Nanobody Design Against a HigB Family Toxin

The covered surface was a set of strands, flanked by helices and loops, on a type II toxin-antitoxin system HigB family toxin from unclassified Caldilineaceae. It mixed exposed hydrophobic side chains with polar and charged ones, and the binder was a 115-residue nanobody. Every structure, and every gain, loss or tie described here, was a computational estimate rather than a measurement.

Target sequence, possibly one domain of the protein: MDLINEPIIDRAKRKHADARDWLTNWCHEVRSSSWENPDAVRNLFPRASILPDNRVVFRVKGNRYRLIVHIDYRKGIVVAVFFGTHAEYDEFNAREA

Starting nanobody: QVQLVESGGGLVQAGGSLRLSCAASGFTVSGAFMAWYRQAPGKEREWVAAIADDGITTKYADSVKGRFTISRDNAKNTVYLQMNSLKPEDTAVYYCYVARLRQYWGQGTQVTVSA

Co-folded model of the target and the binder:
């Protein structure tokens, strides 16, 4: 997959040291994978939430953080749109509702 | 309500230039990931250029590298695509795109490059 908007990931690694290794591995898995459908994502990340409009929510460090992406399975594109704590995600989600 | 309105398309000769604009409303372009896509007749929509939420980090499809430049003007709440050295194969409808919690598309602007 082609990972886009990497600065959000880079900032998350700097701000949240406990998520750094997970995010590094996640970026490696994204770049080395060819996810053709949501099942391919859940095979690697069983706790990922598959939502409408090609939105996927990854759970980071148990329930501590959320990573939100949009995936274009046909073009092989992953767009990172949010990283934060559960409380920050609730605020972000409410602003978009 | 998020809205994206593209403008600046038109007919241009090969080798020419155009600047596309995407005026955003319902959110601020500062802190948003934005991109340009295009769709040629009979083809699937393809990614062209992207600007990260920092407004600095950019990425381009190989077919447009060195010819196209994406930029952002926060004061005007607008994203631009400067297209130089245009080729007939650049002929397409160009769409502005924003990815937040949801994804939003503009209605598109037609670019036609004549030989």
């Amino acid at each position: 997959m082609d990972l886009i908007n990497e600065p959000i990931i880079d900032r998350a690694k700097r701000k949240h040291a406990d998520a750094r290794d997970w995010l590094t591995n996640w970026c490696h898995e994204v770049r080395s994978s060819s996810w053709e459908n949501p099942d391919a994502v859940r095979n690697l990340f069983p706790r990922a939430s598959i939502l409408p409009d090609n939105r996927v929510v990854f759970r980071v460090k148990g329930n501590r953080y959320r990573l939100i992406v949009h995936i274009d399975y046909r073009k092989g594109i992953v767009v990172a749109v949010f990283f934060g704590t559960h409380a920050e995600y609730d605020e972000f989600n409410a602003r978009e509702a | 309500q998020v809205q994206l309105v593209e403008s600046g398309g038109g007919l241009v000769q090969a080798g020419g230039s155009l600047r596309l604009s995407c005026a955003a409303s319902g959110f601020t372009v500062s802190g948003a990931f934005m991109a340009w896509y295009r769709q040629a007749p009979g083809k699937e929509r393809e990614w062209v250029a992207a600007i990260a939420d920092d407004g600095i980090t950019t990425k381009y499809a190989d077919s447009v590298k060195g010819r196209f430049t994406i930029s952002r003007d926060n004061a005007k709440n607008t994203v631009y695509l400067q297209m130089n050295s245009l080729k007939p194969e650049d002929t397409a409808v160009y769409y502005c795109y924003v990815a937040r919690l949801r994804q939003y598309w503009g209605q598109g602007t037609q670019v036609t490059v004549s030989a």

Numbering runs sequentially along each chain and follows no antibody scheme. Initially, the binder's CDR1 and CDR2 lay over target I4, N5, P7 and V79, while CDR3 reached target D53, R55, H70, F92, N93 and E96. Framework residues met target I4, R74, K75 and I77. Each trial made a replacement in the template, the best design up to that point.

The first trial, L101S in CDR3, gave a poorer predicted binder. Leucine had rested against target R55, F92, N93 and E96, with its backbone hydrogen bonded to R55 and H70. Serine kept those bonds and added another to R55, but no longer packed against R55 or N93. The polar gain apparently did not repay the lost nonpolar bulk.

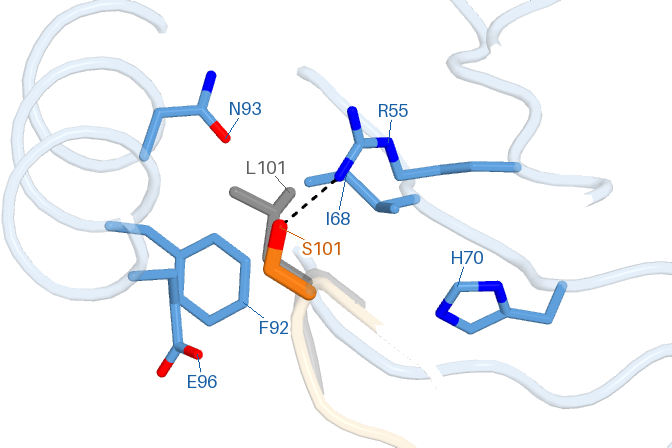
L101S near target R55, H70 and F92, with the old side chain gray, the new one orange and target residues blue. Dashes in these pictures mark polar contacts in a single prediction; the description keeps to bonds found in a majority of the models.

R100G, also in CDR3, made the design a poorer predicted binder. Arginine had formed a salt bridge with target E96 and a backbone hydrogen bond to H70. The variant could not be placed reliably, but glycine removes the charge and loosens the backbone, and either might have mattered.

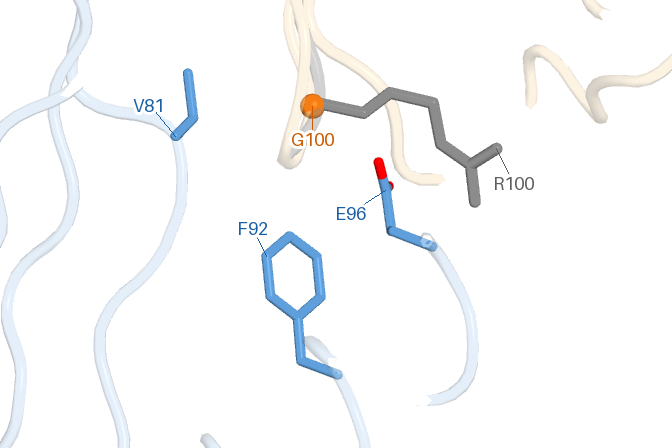
R100G with target V81, F92 and E96.

With Q103S in CDR3, the result was a poorer predicted binder. Glutamine had hydrogen bonded to target H70 and the backbone of target D53. Serine held only the H70 bond, probably being too short to span both, and binder L101 lost contact with target R55.

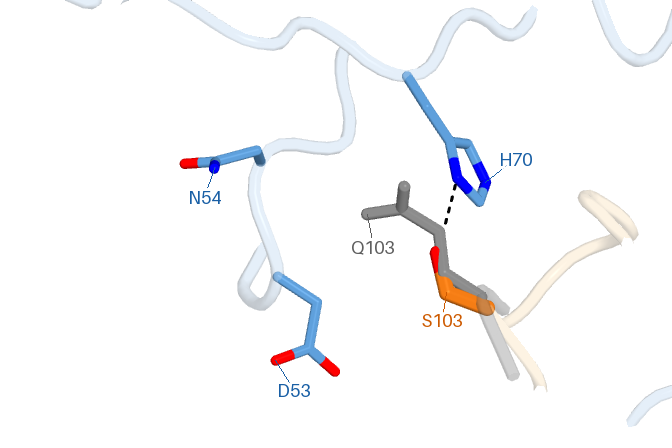
Q103S with target D53, N54 and H70.

Q103Y yielded a poorer predicted binder than the template. No dependable pose emerged, so it was only an inference that a rigid ring could not reproduce glutamine's bonds to target D53 and H70.

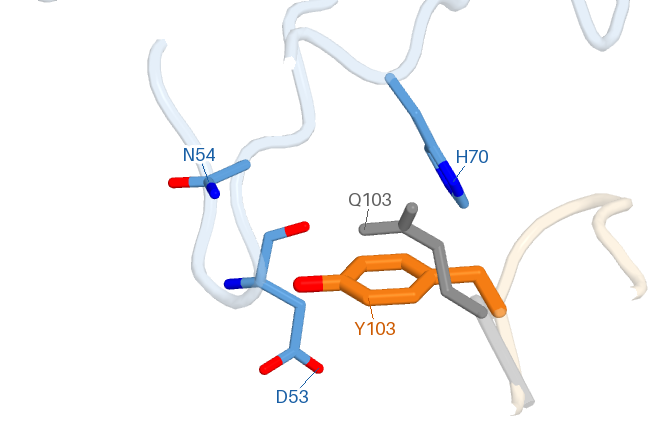
Q103Y beside target D53, N54 and H70.

L101Y was about as good a predicted binder as the template, which stayed unchanged. Tyrosine preserved the backbone bonds and the packing against target R55, F92 and E96, trading N93 for A97. The site evidently had room for a ring, with no clear benefit.

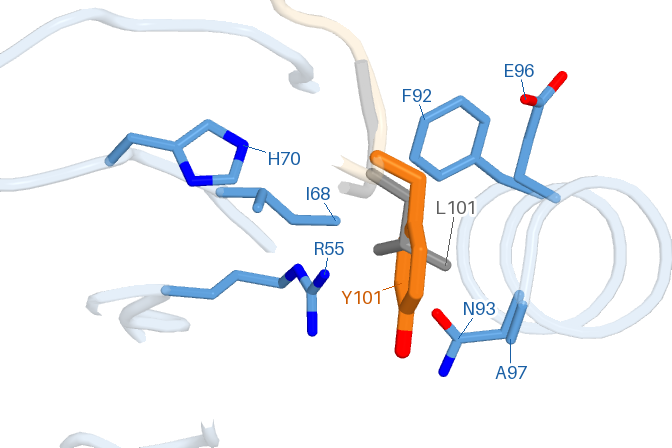
L101Y among target R55, F92, E96 and A97.

A50F in CDR2 produced a better predicted binder and was carried forward. Alanine had scarcely reached target I4, whereas phenylalanine lay against it. Binder W47 gave up its own I4 contact, and binder E44 its salt bridge to target K75. Covering the isoleucine with a large hydrophobic side chain seemed to outweigh both losses.

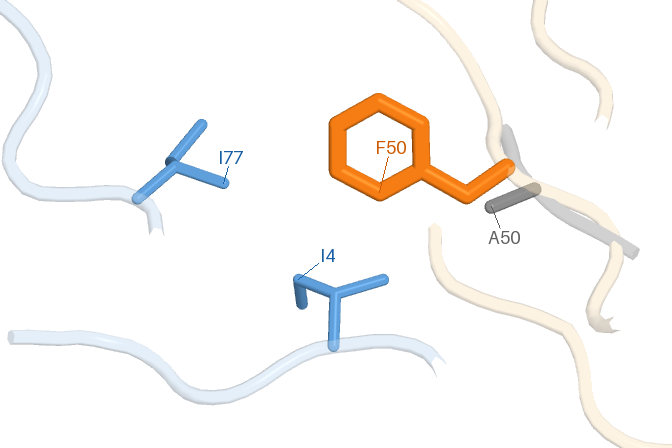
A50F with target I4 and I77.

On this new template, L101F was a poorer predicted binder. Phenylalanine kept leucine's packing partners and added target I68, but the backbone bond to H70 disappeared, and binder R100 stopped packing against target E96. Tyrosine had kept that bond, so the cost may have come from how this ring sat in the site.

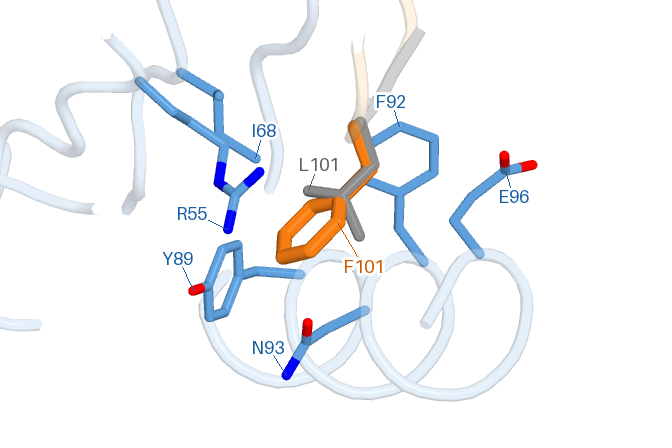
L101F among target R55, I68, F92 and E96.

R102W in CDR3 made a better predicted binder and joined the template. Arginine had only grazed the target, and in the starting design its positive charge sat near target R55. Tryptophan lay against target D53, binder Q103 gained packing and a backbone bond there, and binder E44 recovered its bridge to target K75. Both relief of repulsion and a more closely seated loop were plausible explanations.

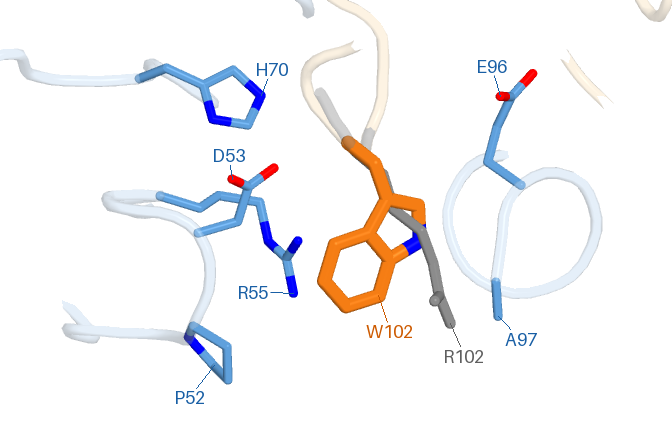
R102W near target P52, D53 and R55.

F33V in CDR1 gave a far better predicted binder, which became the template. Phenylalanine had touched target I4, N5 and V79, and valine kept N5 and V79. Binder A52 and D53 now closed against target N5, with binder D53 adding a hydrogen bond. The smaller hydrophobic side chain probably let CDR2 settle closer, while binder F50 still covered target I4.

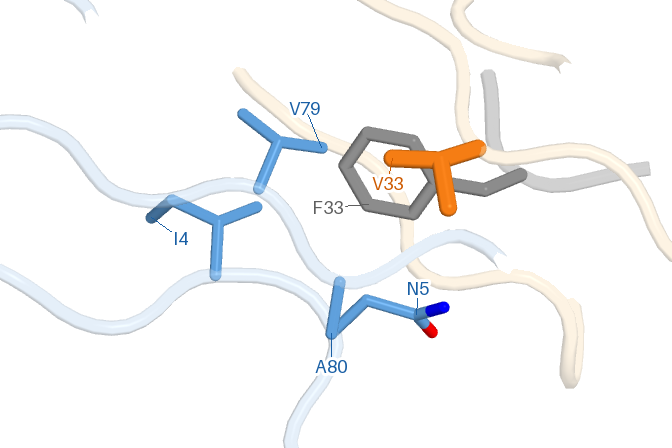
F33V with target I4, N5 and V79.

V33S turned this design into a far poorer predicted binder. Serine hydrogen bonded to target N5 but lost valine's packing against N5 and V79. Binder A52 also left N5, and binder D53 lost its backbone bond to it. Small size alone was apparently insufficient without a nonpolar surface.

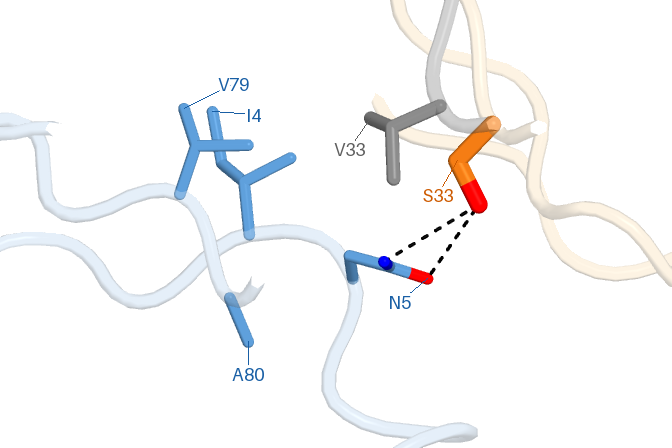
V33S with target I4, N5 and V79.

Q103Y, tried on the current template, was a far poorer predicted binder. Tyrosine still lay against target D53 and H70, but all of glutamine's hydrogen bonds to target D53 were gone. As with serine earlier, this suggested that the position needed an amide at the right reach.

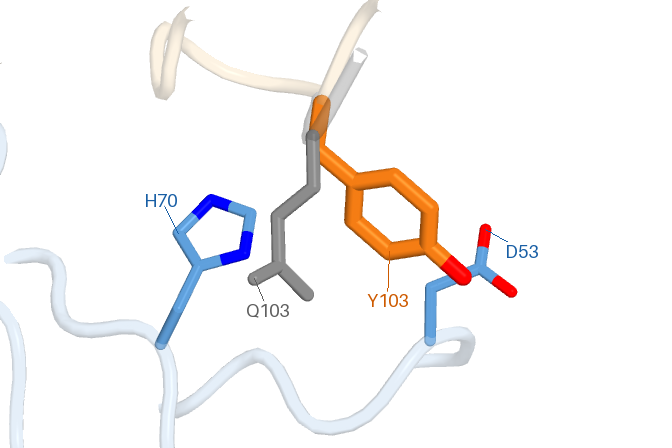
Q103Y with target D53 and H70.

L101E resulted in a far poorer predicted binder. Its pose was too uncertain to supply contacts. Although target R55 offered a positive partner, a carboxylate in leucine's place would have faced hydrophobic F92 and acidic E96, a likely mismatch.

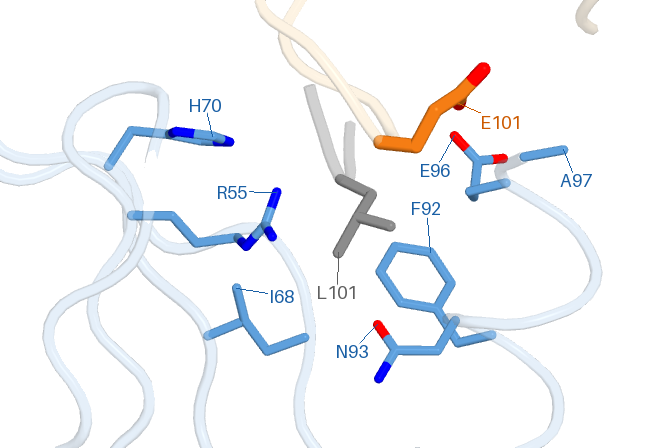
L101E laid onto the earlier design's pose, near target R55, F92 and E96.

L101I, too, was a far poorer predicted binder. Isoleucine retained the backbone bonds and touched target F92, N93 and E96, but no longer packed against R55. Binder W102 moved from target D53 to R55, and binder R100 lost its packing against target E96. Branching nearer the backbone may have disturbed the loop despite the unchanged size.

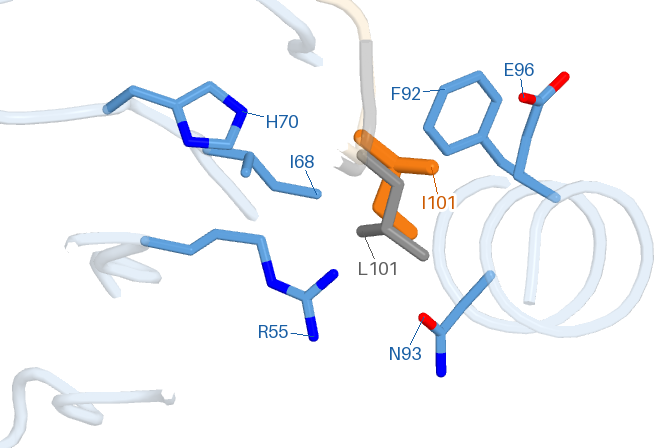
L101I among target R55, H70, F92 and E96.

With A99L in CDR3, the design became a far poorer predicted binder. Alanine had lightly brushed target H70, V79 and V81, and leucine pressed against them all. However, binder R100 and L101 lost their backbone bonds to target H70, and L101 also lost its bond to R55. The added bulk probably propped the loop away from the surface.

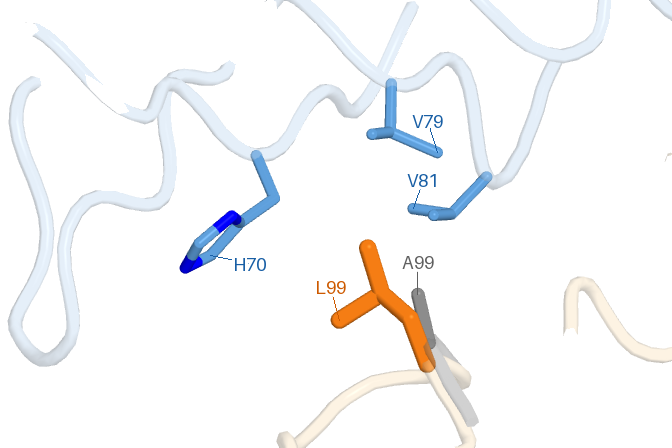
A99L with target H70, V79 and V81.

V33T led to a far poorer predicted binder. The pose shifted, and threonine touched and hydrogen bonded to target D2 in place of valine's contacts with N5 and V79. Binder A52 also left target P7. Threonine closely resembles valine in shape, so this result, like serine's, suggested that a hydroxyl was unwelcome here.

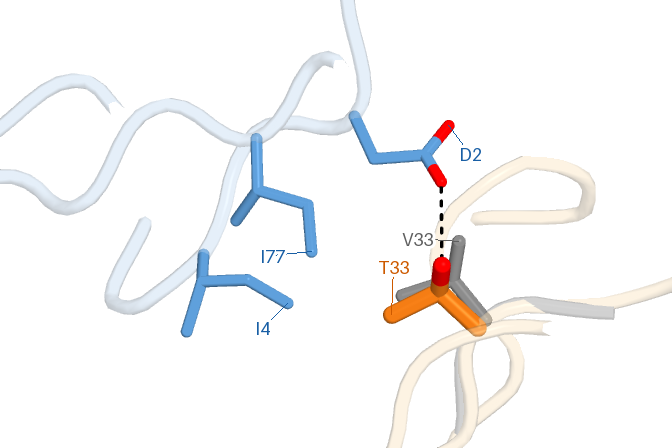
V33T with the old binder laid onto the new pose, showing target D2, I4 and I77.

F50I gave a poorer predicted binder. Phenylalanine by now spanned target I4 and V79, while isoleucine reached only I4, and binder W47 lost target I77. Taken with the original alanine, this implied that the patch favored a broad side chain.

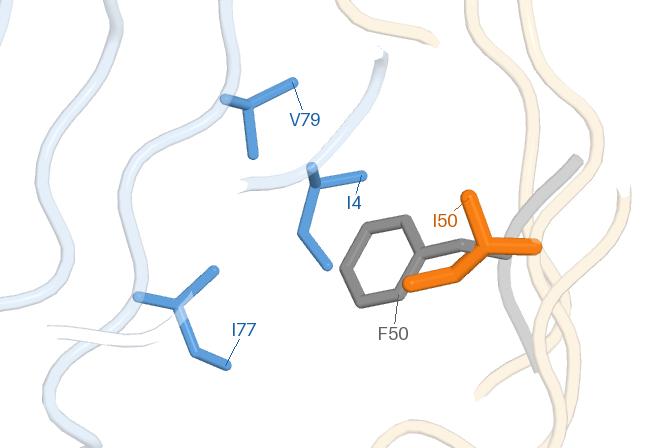
F50I with target I4, I77 and V79.

R100G, repeated on this template, was a far poorer predicted binder. Again there was no trustworthy pose. The gains elsewhere apparently could not compensate for removing the arginine that paired with target E96.

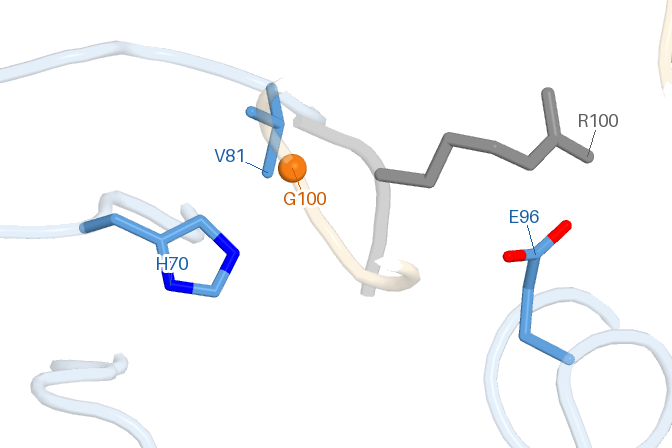
R100G laid onto the earlier design's pose, with target H70, V81 and E96.

Y97V in CDR3 produced a far poorer predicted binder, whose placement was uncertain. Tyrosine had made only slight contact with target V79, so the contacts did not explain the loss. It may have supported the nanobody's own structure.

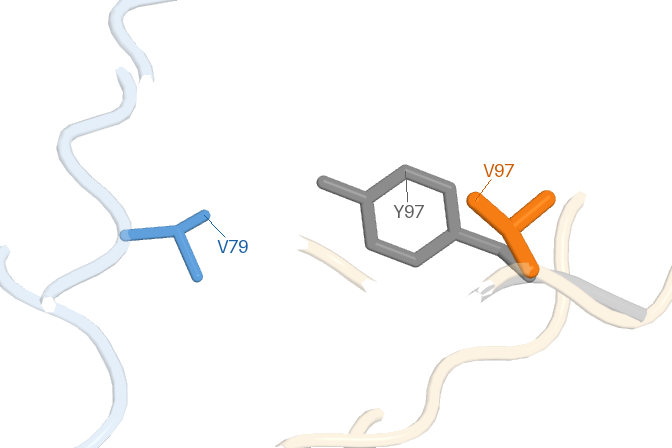
Y97V laid onto the earlier design's pose, with target V79.

The best design overall carried F33V+A50F+R102W. It was a far better predicted binder than the start, and its interface was modelled with confidence.

Final nanobody: QVQLVESGGGLVQAGGSLRLSCAASGFTVSGAVMAWYRQAPGKEREWVAFIADDGITTKYADSVKGRFTISRDNAKNTVYLQMNSLKPEDTAVYYCYVARLWQYWGQGTQVTVSA

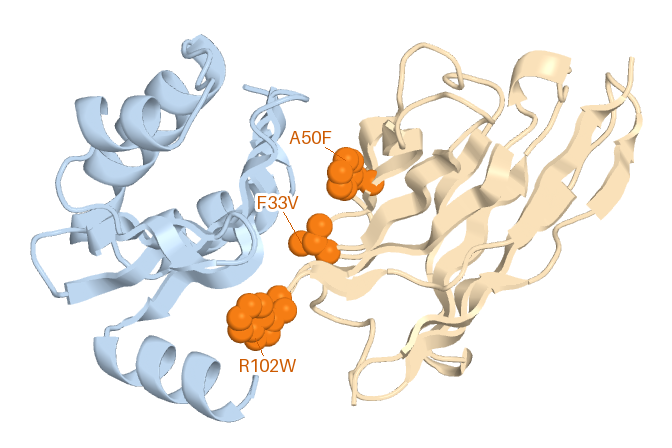
The whole final complex, with the target pale blue, the binder pale orange and side chains that differ from the start as orange spheres.

Over target I4, N5 and V79, the predictions favored a small nonpolar valine at binder position 33 and a broad phenylalanine at 50. In CDR3 they favored alanine at 99, arginine at 100 facing target E96, and leucine at 101 against target R55 and F92, where tyrosine was tolerated in the starting design. Tryptophan at 102 and glutamine at 103 suited target D53, and tyrosine was preferred to valine at 97. Binder E44, D53 and K59 supplied salt bridges to target R74 and K75, R11, and D2 respectively, though these positions were never varied.

The predictions disfavored a hydroxyl or the original large ring at binder position 33, added bulk at 99, glycine at 100, and serine or tyrosine at 103. At 101 they disfavored serine, glutamate, isoleucine and phenylalanine. Extra packing was best avoided wherever it cost CDR3 its backbone hydrogen bonds to target R55 or H70.